# Minibinder designs for a tetracyclin repressor-like C-terminal domain

A tryptophan, set in a helix among leucines, threonines and a proline, is the bulkiest residue at this site on the tetracyclin repressor-like C-terminal domain-containing protein of Actinophytocola oryzae. The binder is a 65-residue miniprotein with two helices. Every statement about binding here comes from a prediction, and the structures too are computed rather than measured.

Target sequence: MPWPPAGECTWAASPDLRLPDLSATPREEVGRRIARHVLDRCDGDETLMALLRASVTNPAAAQRTREIFATQLGPAVVAIAPDDAAARAGLVAAQVLGLGLALTRYVLRLPPIVAMDRDTVVDWLAPTLQHYLTGTRRRTG

Starting binder sequence: NNSDEEQDALLDLLIPQAKVQIENKKDMRDDMKRDGSGSAADIEAVEAHIEFLEALLEFLKEERA

In silico complex, binder last:
């Protein structure tokens, strides 16, 4: 645990997702609300993006990223979907951290994703996140 | 995007994810149509997203090749 408090501790100063209170959000709007919120955080939070970039190759950074989402996204999901909340939060995190947003738009900066305006990104993510949060969870097997 | 090795590692991570997400979103779209859980606008957005992901998958394969 000995990280240096000298000056800056990039990922120990720890991104806060600052998720909105989803229990106060109309149930049919939570997917859009999370999609917009995460997009705004990725645009405005260099510390979060540095952690996500490091997580690709650094196991400690990946562990920290996992902890942030488990401790912050998990409780927000419990508030609106206590049934299988951990699994639902994992699906949401995988969508927003990986292909759906962070790695493609902010780390790789793939031209087709970067060319989409922010409202279009939200419109495309929102139904998927809504389904993961409030829909019938798809069962495997 | 700084080194070819980092880009290749990310492409190798993302290509399988794109394939899985395309399948999952097609299943999600079919479920929304079957049980009426999505509006017409939601279904159109998911279908547009599927088409985009299919094009993105081909782009990723070309970048990796």
């Amino acid at each position: 645990m000995p990280w240096p408090p000298a000056g800056e501790c990039t990922w120990a100063a720890s991104p806060d997702l600052r998720l909105p209170d989803l229990s106060a959000t109309p149930r049919e709007e939570v997917g859009r609300r999370i999609a917009r919120h995460v997009l705004d955080r990725c645009d405005g939070d260099e510390t979060l993006m540095a952690l996500l970039r490091a997580s690709v190759t650094n196991p400690a950074a990946a562990q920290r990223t996992r902890e942030i989402f488990a401790t912050q996204l998990g409780p927000a999901v419990v508030a609106i979907a206590p049934d299988d909340a951990a699994a639902r939060a994992g699906l949401v995190a995988a969508q927003v951290l990986g292909l759906g947003l962070a790695l493609t738009r902010y780390v790789l900066r793939l031209p087709p994703i970067v060319a989409m305006d922010r409202d279009t990104v939200v419109d495309w993510l929102a139904p998927t996140l809504q389904h993961y949060l409030t829909g019938t969870r798809r069962r495997t097997g | 995007n700084n080194s070819d090795e980092e880009q290749d590692a990310l492409l190798d991570l993302l290509i399988p994810q794109a394939k899985v997400q395309i399948e999952n979103k097609k299943d999600m779209r079919d479920d929304m149509k079957r049980d009426g859980s999505g509006s017409a606008a939601d279904i159109e957005a998911v279908e547009a997203h599927i088409e985009f992901l299919e094009a993105l998958l081909e782009f990723l394969k070309e970048e990796r090749a």

The tryptophan is target Trp124. Edited residues always belong to the binder, and the residues they contact belong to the target. Each design is built on and compared with the parent sequence, meaning the best one so far.

Design 1. p.Gln21Tyr + p.Lys25Ile + p.Phe52Met changes two positions in helix 1 and one in helix 2. The starting binder has no reliable placement, so the old residues have no known partners. Predicted binding is weaker. The variant cannot be placed either, leaving no contacts to explain the decline.

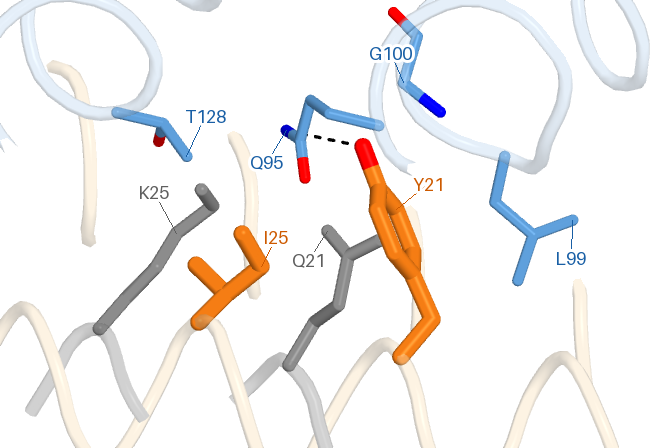
Binder p.Gln21Tyr + p.Lys25Ile with target Gln95, Leu99, Gly100 and Thr128; in close-ups, old side chains are gray, new ones orange and target residues blue. The close-ups each come from a single predicted structure, whose polar contacts are dashed; the description keeps to bonds found in a majority of the models.

Design 2. p.Leu14Phe + p.Met28Val in helix 1 accompany p.Leu53His in helix 2, again with no known prior contacts. Predicted affinity increases greatly, and this becomes the parent sequence. Phe14 lies against target Val56, Leu103 and Leu108; Val28 meets Thr128, His131 and Tyr132; and His53 rests on Leu99. An aromatic ring plausibly suits the greasy patch around Phe14, but no edit can be credited alone.

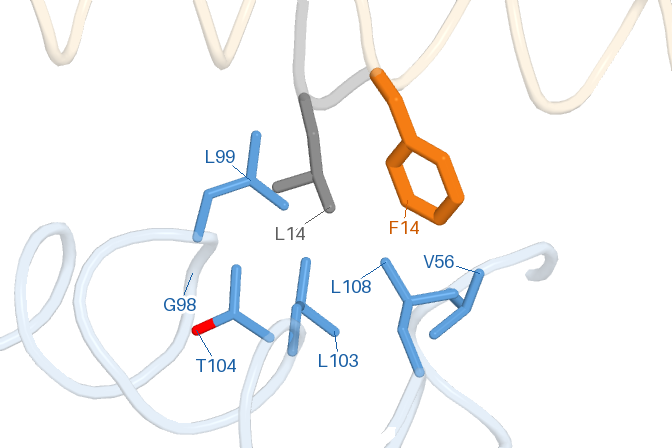
Binder p.Leu14Phe with target Val56, Leu99, Leu103 and Leu108.

Design 3. p.Asp31His + p.Ala45Tyr replaces a helix 1 hydrogen-bond partner of target His131 and a helix 2 methyl group touching Trp124. The pair is computed to be highly unfavorable. No dependable binding mode remains. Tyrosine may crowd the tryptophan, or the acid may be missed.

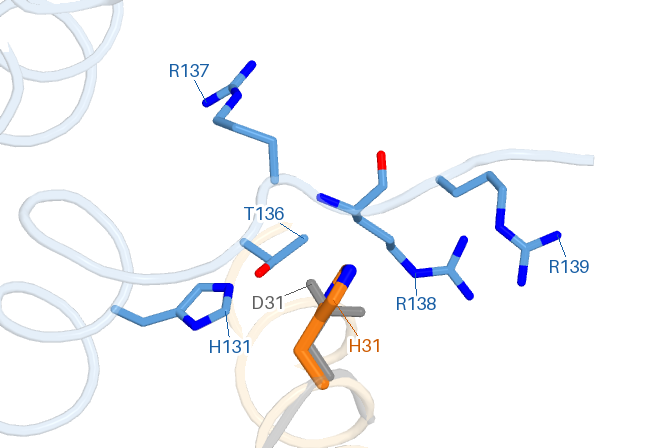
Binder p.Asp31His, overlaid on the parent's pose, with target His131 and Arg138.

Design 4. p.His49Asn + p.Leu56Val shortens two helix 2 residues: His49 touches target Gly100 and Trp124, and Leu56 touches Leu110. This design is predicted to bind much more weakly. Asn49 keeps only Trp124, Val56 of the binder meets Leu99 and Thr104 instead, and binder Gln17 leaves Leu99. The smaller side chains probably fill the interface less well, despite new contacts from binder Leu10 and His53.

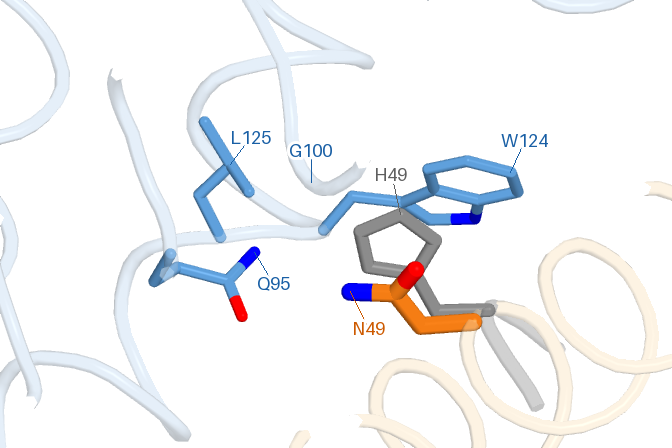
Binder p.His49Asn with target Gln95, Gly100, Trp124 and Leu125.

Design 5. p.Gln21His + p.Asp42Glu alters a glutamine that grazes target Ala94, Gln95, Leu99 and Gly100, and a helix 2 acid resting on Pro127. Predicted affinity decreases sharply. His21 contacts Leu99 and Glu42 retains Pro127, but binder Gln17 loses Leu99 and binder Ala48 loses Trp124. These distant losses suggest that the helices sit differently.

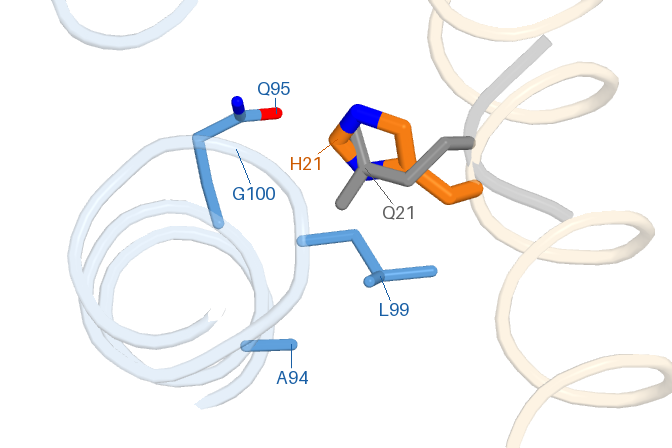
Binder p.Gln21His with target Ala94, Gln95, Leu99 and Gly100.

Design 6. p.Gln21Tyr + p.Lys25Thr + p.His53Ala changes that same glutamine, a lysine hydrogen-bonded to target Gln95 and Thr128, and the histidine on Leu99. The combination is expected to hurt badly. Tyr21 gains a hydrogen bond to Gln95, but Thr25 only brushes Thr128 and Ala53 has no consistent partner. Binder Gln17 and Ala48 again lose their contacts. The shortened residues probably cannot reach far enough.

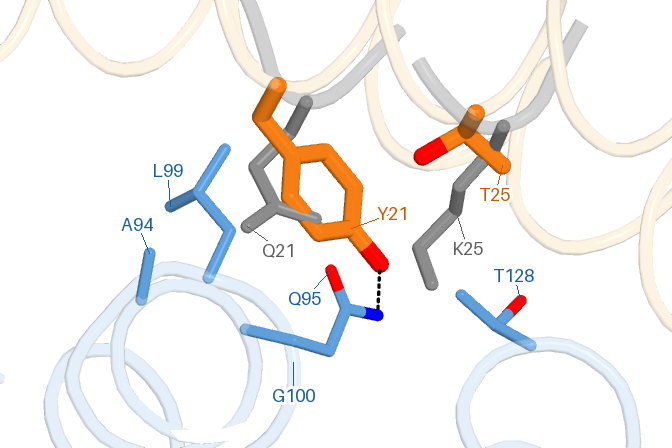
Binder p.Gln21Tyr + p.Lys25Thr with target Gln95, Leu99, Gly100 and Thr128.

Design 7. p.Ala45Gly + p.His49Arg + p.Leu56Ile edits the helix 2 face that meets target Trp124, Gly100 and Leu110. Predicted binding is far weaker. The binder can no longer be placed with confidence. Glycine may loosen the helix, and a long, charged arginine may fit poorly beside the tryptophan.

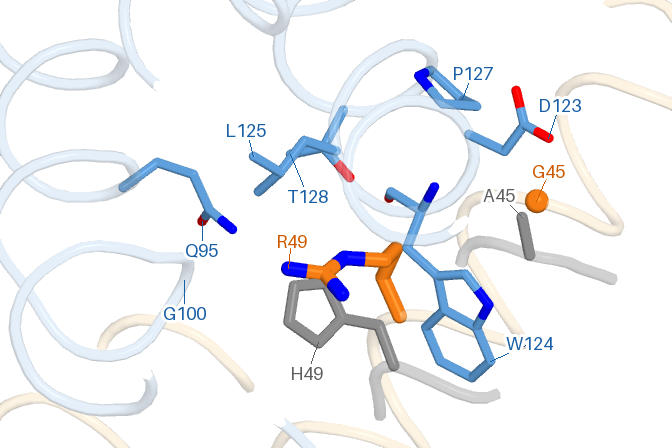
Binder p.His49Arg + p.Ala45Gly with target Gly100, Trp124, Leu125 and Pro127.

Design 8. p.Asn24Asp + p.His49Phe changes a helix 1 amide skimming target Tyr132 and the histidine against Gly100 and Trp124. Predicted affinity decreases. Asp24 still skims Tyr132, while Phe49 keeps both partners and adds Leu125; binder Val28 loses Tyr132. The contacts do not clearly explain the drop, though phenylalanine lacks histidine's polar nitrogens and aspartate adds a charge.

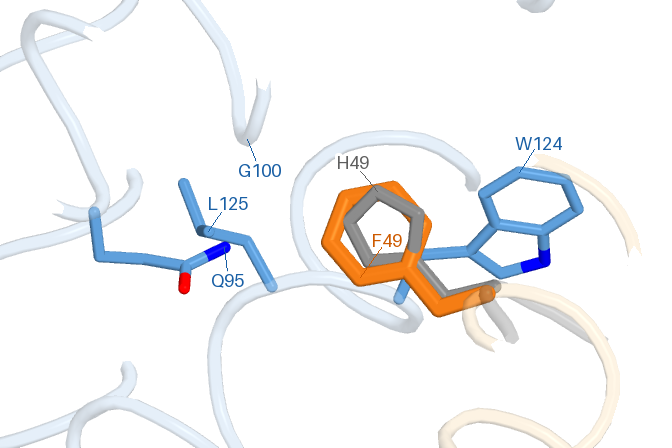
Binder p.His49Phe with target Gln95, Gly100, Trp124 and Leu125.

Design 9. p.Gln21Gly + p.Arg34Leu + p.Ala45Glu replaces the glutamine near target Leu99, a helix 1 arginine close to the like-charged Arg138, and the alanine on Trp124. Together they are computed to be very unfavorable. The model finds no reliable placement. Any relief of repulsion may be outweighed by a mid-helix glycine or a bulkier, charged residue against the tryptophan.

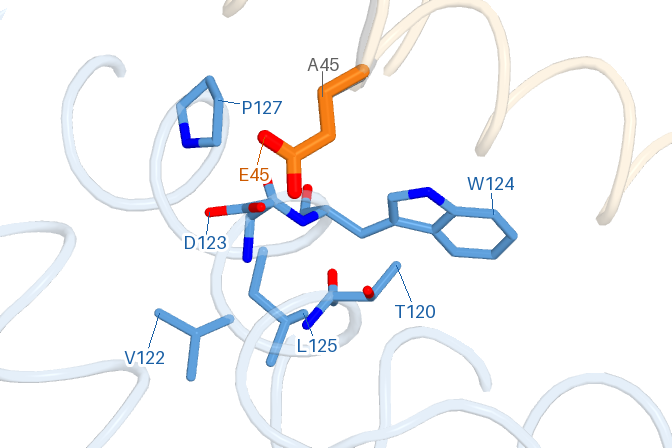
Binder p.Ala45Glu, overlaid on the parent's pose, with target Asp123, Trp124 and Pro127.

Design 10. p.Leu13Lys + p.Leu60Phe swaps a helix 1 leucine in faint contact with target Val56 and a helix 2 leucine with no regular partner. Predicted binding is stronger, and both edits enter the parent sequence. Lys13 hydrogen-bonds to the backbone of target Val56, and Phe60 reaches Leu99. Either could help, since both turn a marginal position into a contact.

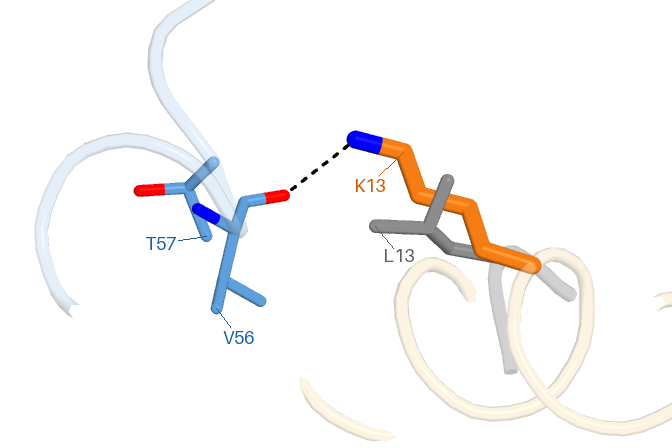
Binder p.Leu13Lys with target Val56 and Thr57.

Design 11. p.His49Asn + p.Phe52Leu removes two helix 2 rings. Both touch target Trp124, with His49 also on Gly100 and Phe52 on Thr104 and Ile113. The result is predicted to bind far more weakly. Asn49 loses Gly100 and Leu52 loses Thr104, while binder Ala45 leaves Trp124, Val46 leaves Pro127, and Gln21 drops a hydrogen bond to Gln95. Helix 2 appears less well seated.

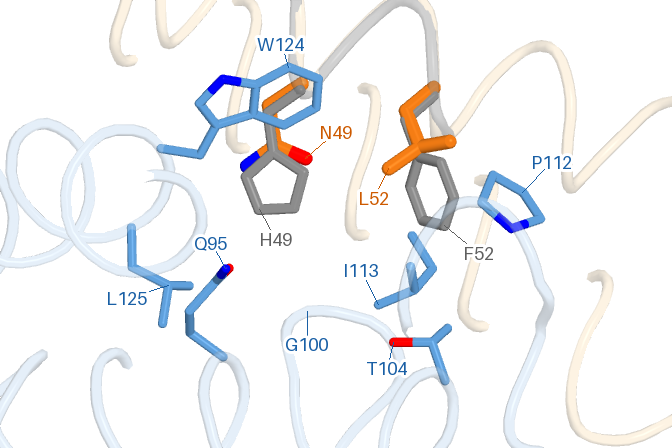
Binder p.Phe52Leu + p.His49Asn with target Gly100, Thr104, Ile113 and Trp124.

Design 12. p.Ala45Gly + p.His49Asn trims two residues on target Trp124, the second also touching Gly100. A large decrease in predicted affinity follows. Gly45 hardly reaches the tryptophan, and Asn49 again loses Gly100. Reduced coverage of this surface is a likely cause.

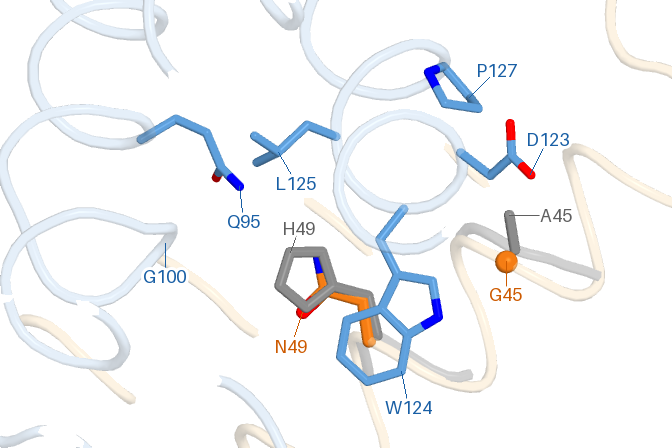
Binder p.His49Asn + p.Ala45Gly with target Gly100, Trp124 and Pro127.

Design 13. p.Phe52Leu + p.Phe59Tyr changes the ring on target Thr104, Ile113 and Trp124, and a later helix 2 ring with no lasting contact. The variant is predicted to bind more tightly and becomes the parent sequence. Leu52 keeps Ile113 and Trp124, and Tyr59 grazes Leu110, which binder Leu56 leaves. Binder Gln21 trades its Gln95 hydrogen bond for one to the Leu99 backbone, and Lys25 bonds to Thr128. The smaller leucine may let helix 1 settle closer. Its tolerance here also points to Asn49 as the main liability in design 11.

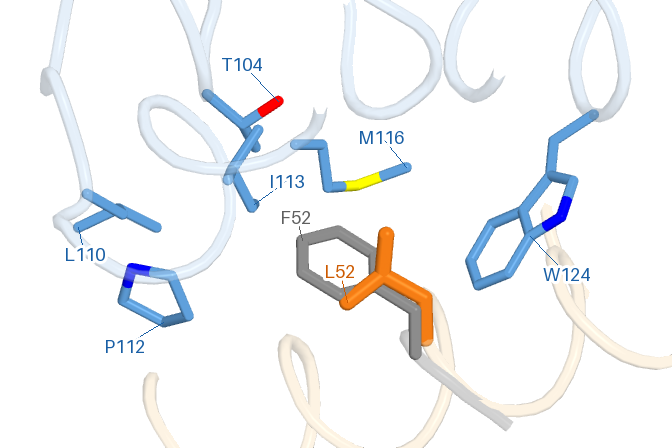
Binder p.Phe52Leu with target Thr104, Leu110, Ile113 and Trp124.

Design 14. p.Leu10Gly + p.Phe14Gly strips two helix 1 side chains, the first from target Val56 and Thr57, the second from Val56, Leu103 and Leu108. This is expected to hurt. The glycines make only glancing contacts, and binder Gln21 loses Leu99. New contacts from binder Glu6 to Arg53 and Gln7 to Leu108 apparently cannot replace the hydrophobic packing.

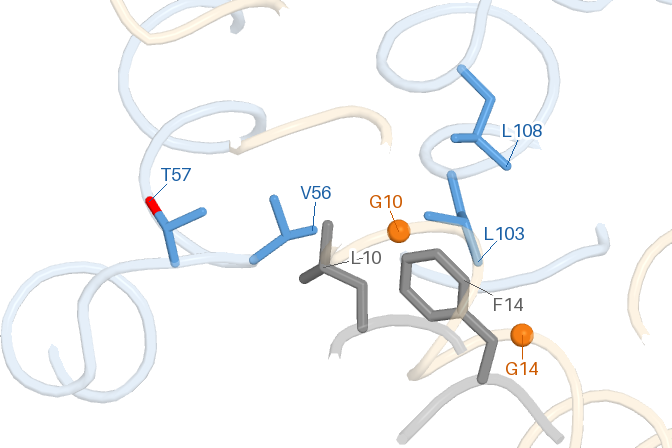
Binder p.Phe14Gly + p.Leu10Gly with target Val56, Thr57, Leu103 and Leu108.

Design 15. p.Asp31Ser + p.His49Ser changes two well-connected residues. Asp31 hydrogen-bonds to target His131 and forms a salt bridge with Arg138; His49 touches Gly100, Trp124 and Leu125 and bonds to the Trp124 backbone. Predicted binding is much weaker. Ser31 scarcely meets His131, and Ser49 keeps only Trp124, still with a hydrogen bond. Serine probably supplies neither the charge needed at 31 nor the bulk needed at 49.

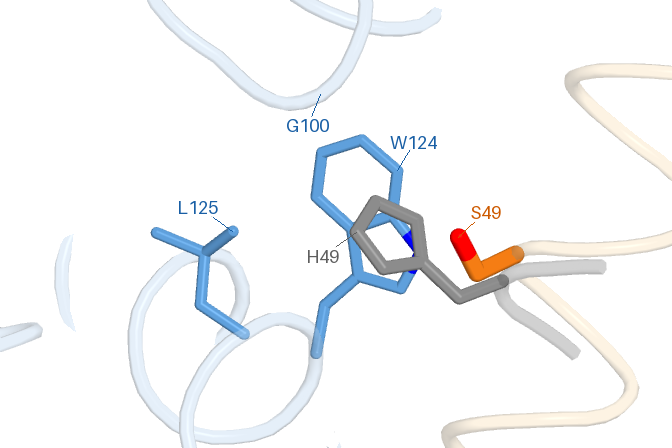
Binder p.His49Ser with target Gly100, Trp124 and Leu125.

Design 16. p.Lys25Leu + p.His53Thr replaces two hydrogen-bond partners of target Gln95; Lys25 also bonds to Thr128, and His53 leans on Leu99. The edits are computed to be strongly unfavorable. Leu25 touches Thr128 without bonding, and Thr53 loses regular contact. Although binder Gln21 picks up Gln95, it gives up the Leu99 backbone. As in design 6, these positions seem to need polar groups with reach.

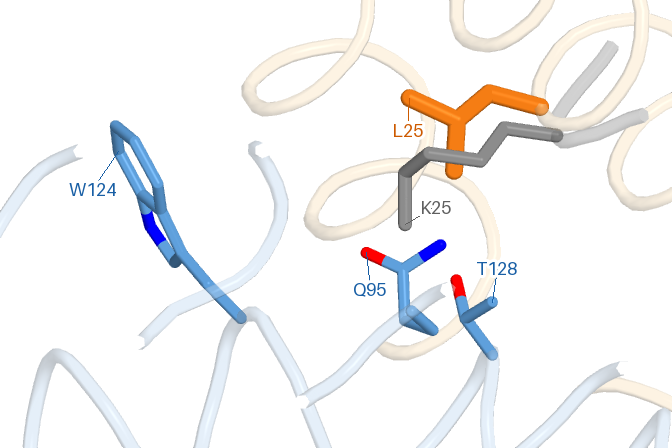
Binder p.Lys25Leu with target Gln95, Trp124 and Thr128.

Design 17. p.Asp42Tyr + p.His49Thr edits the acid on target Pro127 and the histidine among Gly100, Trp124 and Leu125. Predicted affinity decreases steeply. No trustworthy pose emerges. Threonine may be too short, like the other small residues tried at 49, though the tyrosine could also contribute.

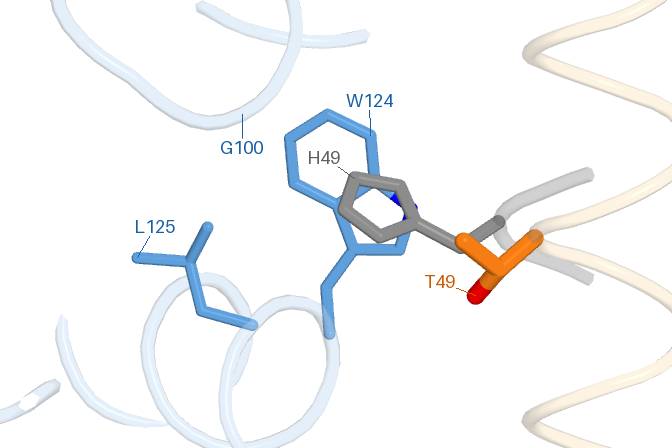
Binder p.His49Thr with target Gly100, Trp124 and Leu125.

Design 18. p.Ala18Val + p.Leu52Phe enlarges a helix 1 alanine on target Leu99 and the leucine on Ile113 and Trp124. The design is predicted to bind more weakly. Val18 keeps Leu99 and Phe52 adds Thr104 and Pro112, but binder Gln21 loses Leu99 and Lys25 loses its Thr128 bond. This undoes gains seen in design 13, suggesting that extra bulk holds helix 1 away.

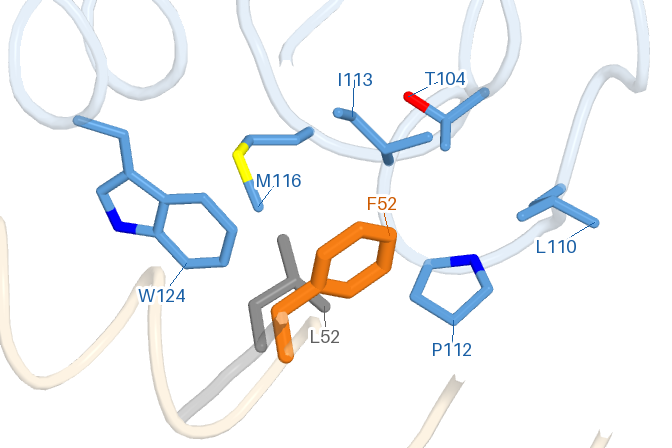
Binder p.Leu52Phe with target Thr104, Pro112, Ile113 and Trp124.

Design 13 is the best overall, with a confidently modelled interface and far stronger predicted binding than the start. It carries p.Leu13Lys + p.Leu14Phe + p.Met28Val + p.Phe52Leu + p.Leu53His + p.Phe59Tyr + p.Leu60Phe.

Final binder sequence: NNSDEEQDALLDKFIPQAKVQIENKKDVRDDMKRDGSGSAADIEAVEAHIELHEALLEYFKEERA

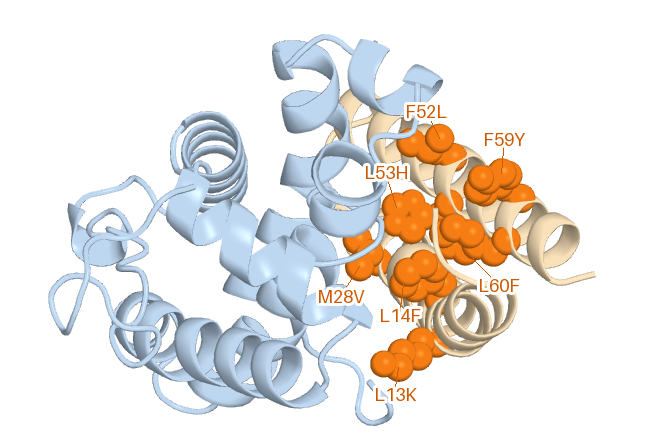
The final complex, with the target pale blue, the binder pale orange and side chains that differ from the start as orange spheres.

Since every design combines edits, preferences at single positions are inferences. Around target Trp124, the predictions favor a close-fitting helix 2 face: small Ala45, medium-sized Leu52 and especially His49, which offers both a ring and a hydrogen bond. Every design replacing His49 has weaker predicted binding, with the mildest loss in the one that keeps a ring.

They also favor hydrophobic cover from binder Leu10 and Phe14 around target Val56, from Ala18, Leu56 and Phe60 on Leu99, and from Val28 near Tyr132. Polar binder residues Gln21, Lys25 and His53 supply hydrogen bonds around target Gln95, Leu99 and Thr128, while acidic Asp27 and Asp31 pair with Arg138. The predictions argue against glycine on the contact faces, large or charged residues at 45, added bulk at 18 and 52 together, and losing the polar groups at 25, 31 and 53 or their reach.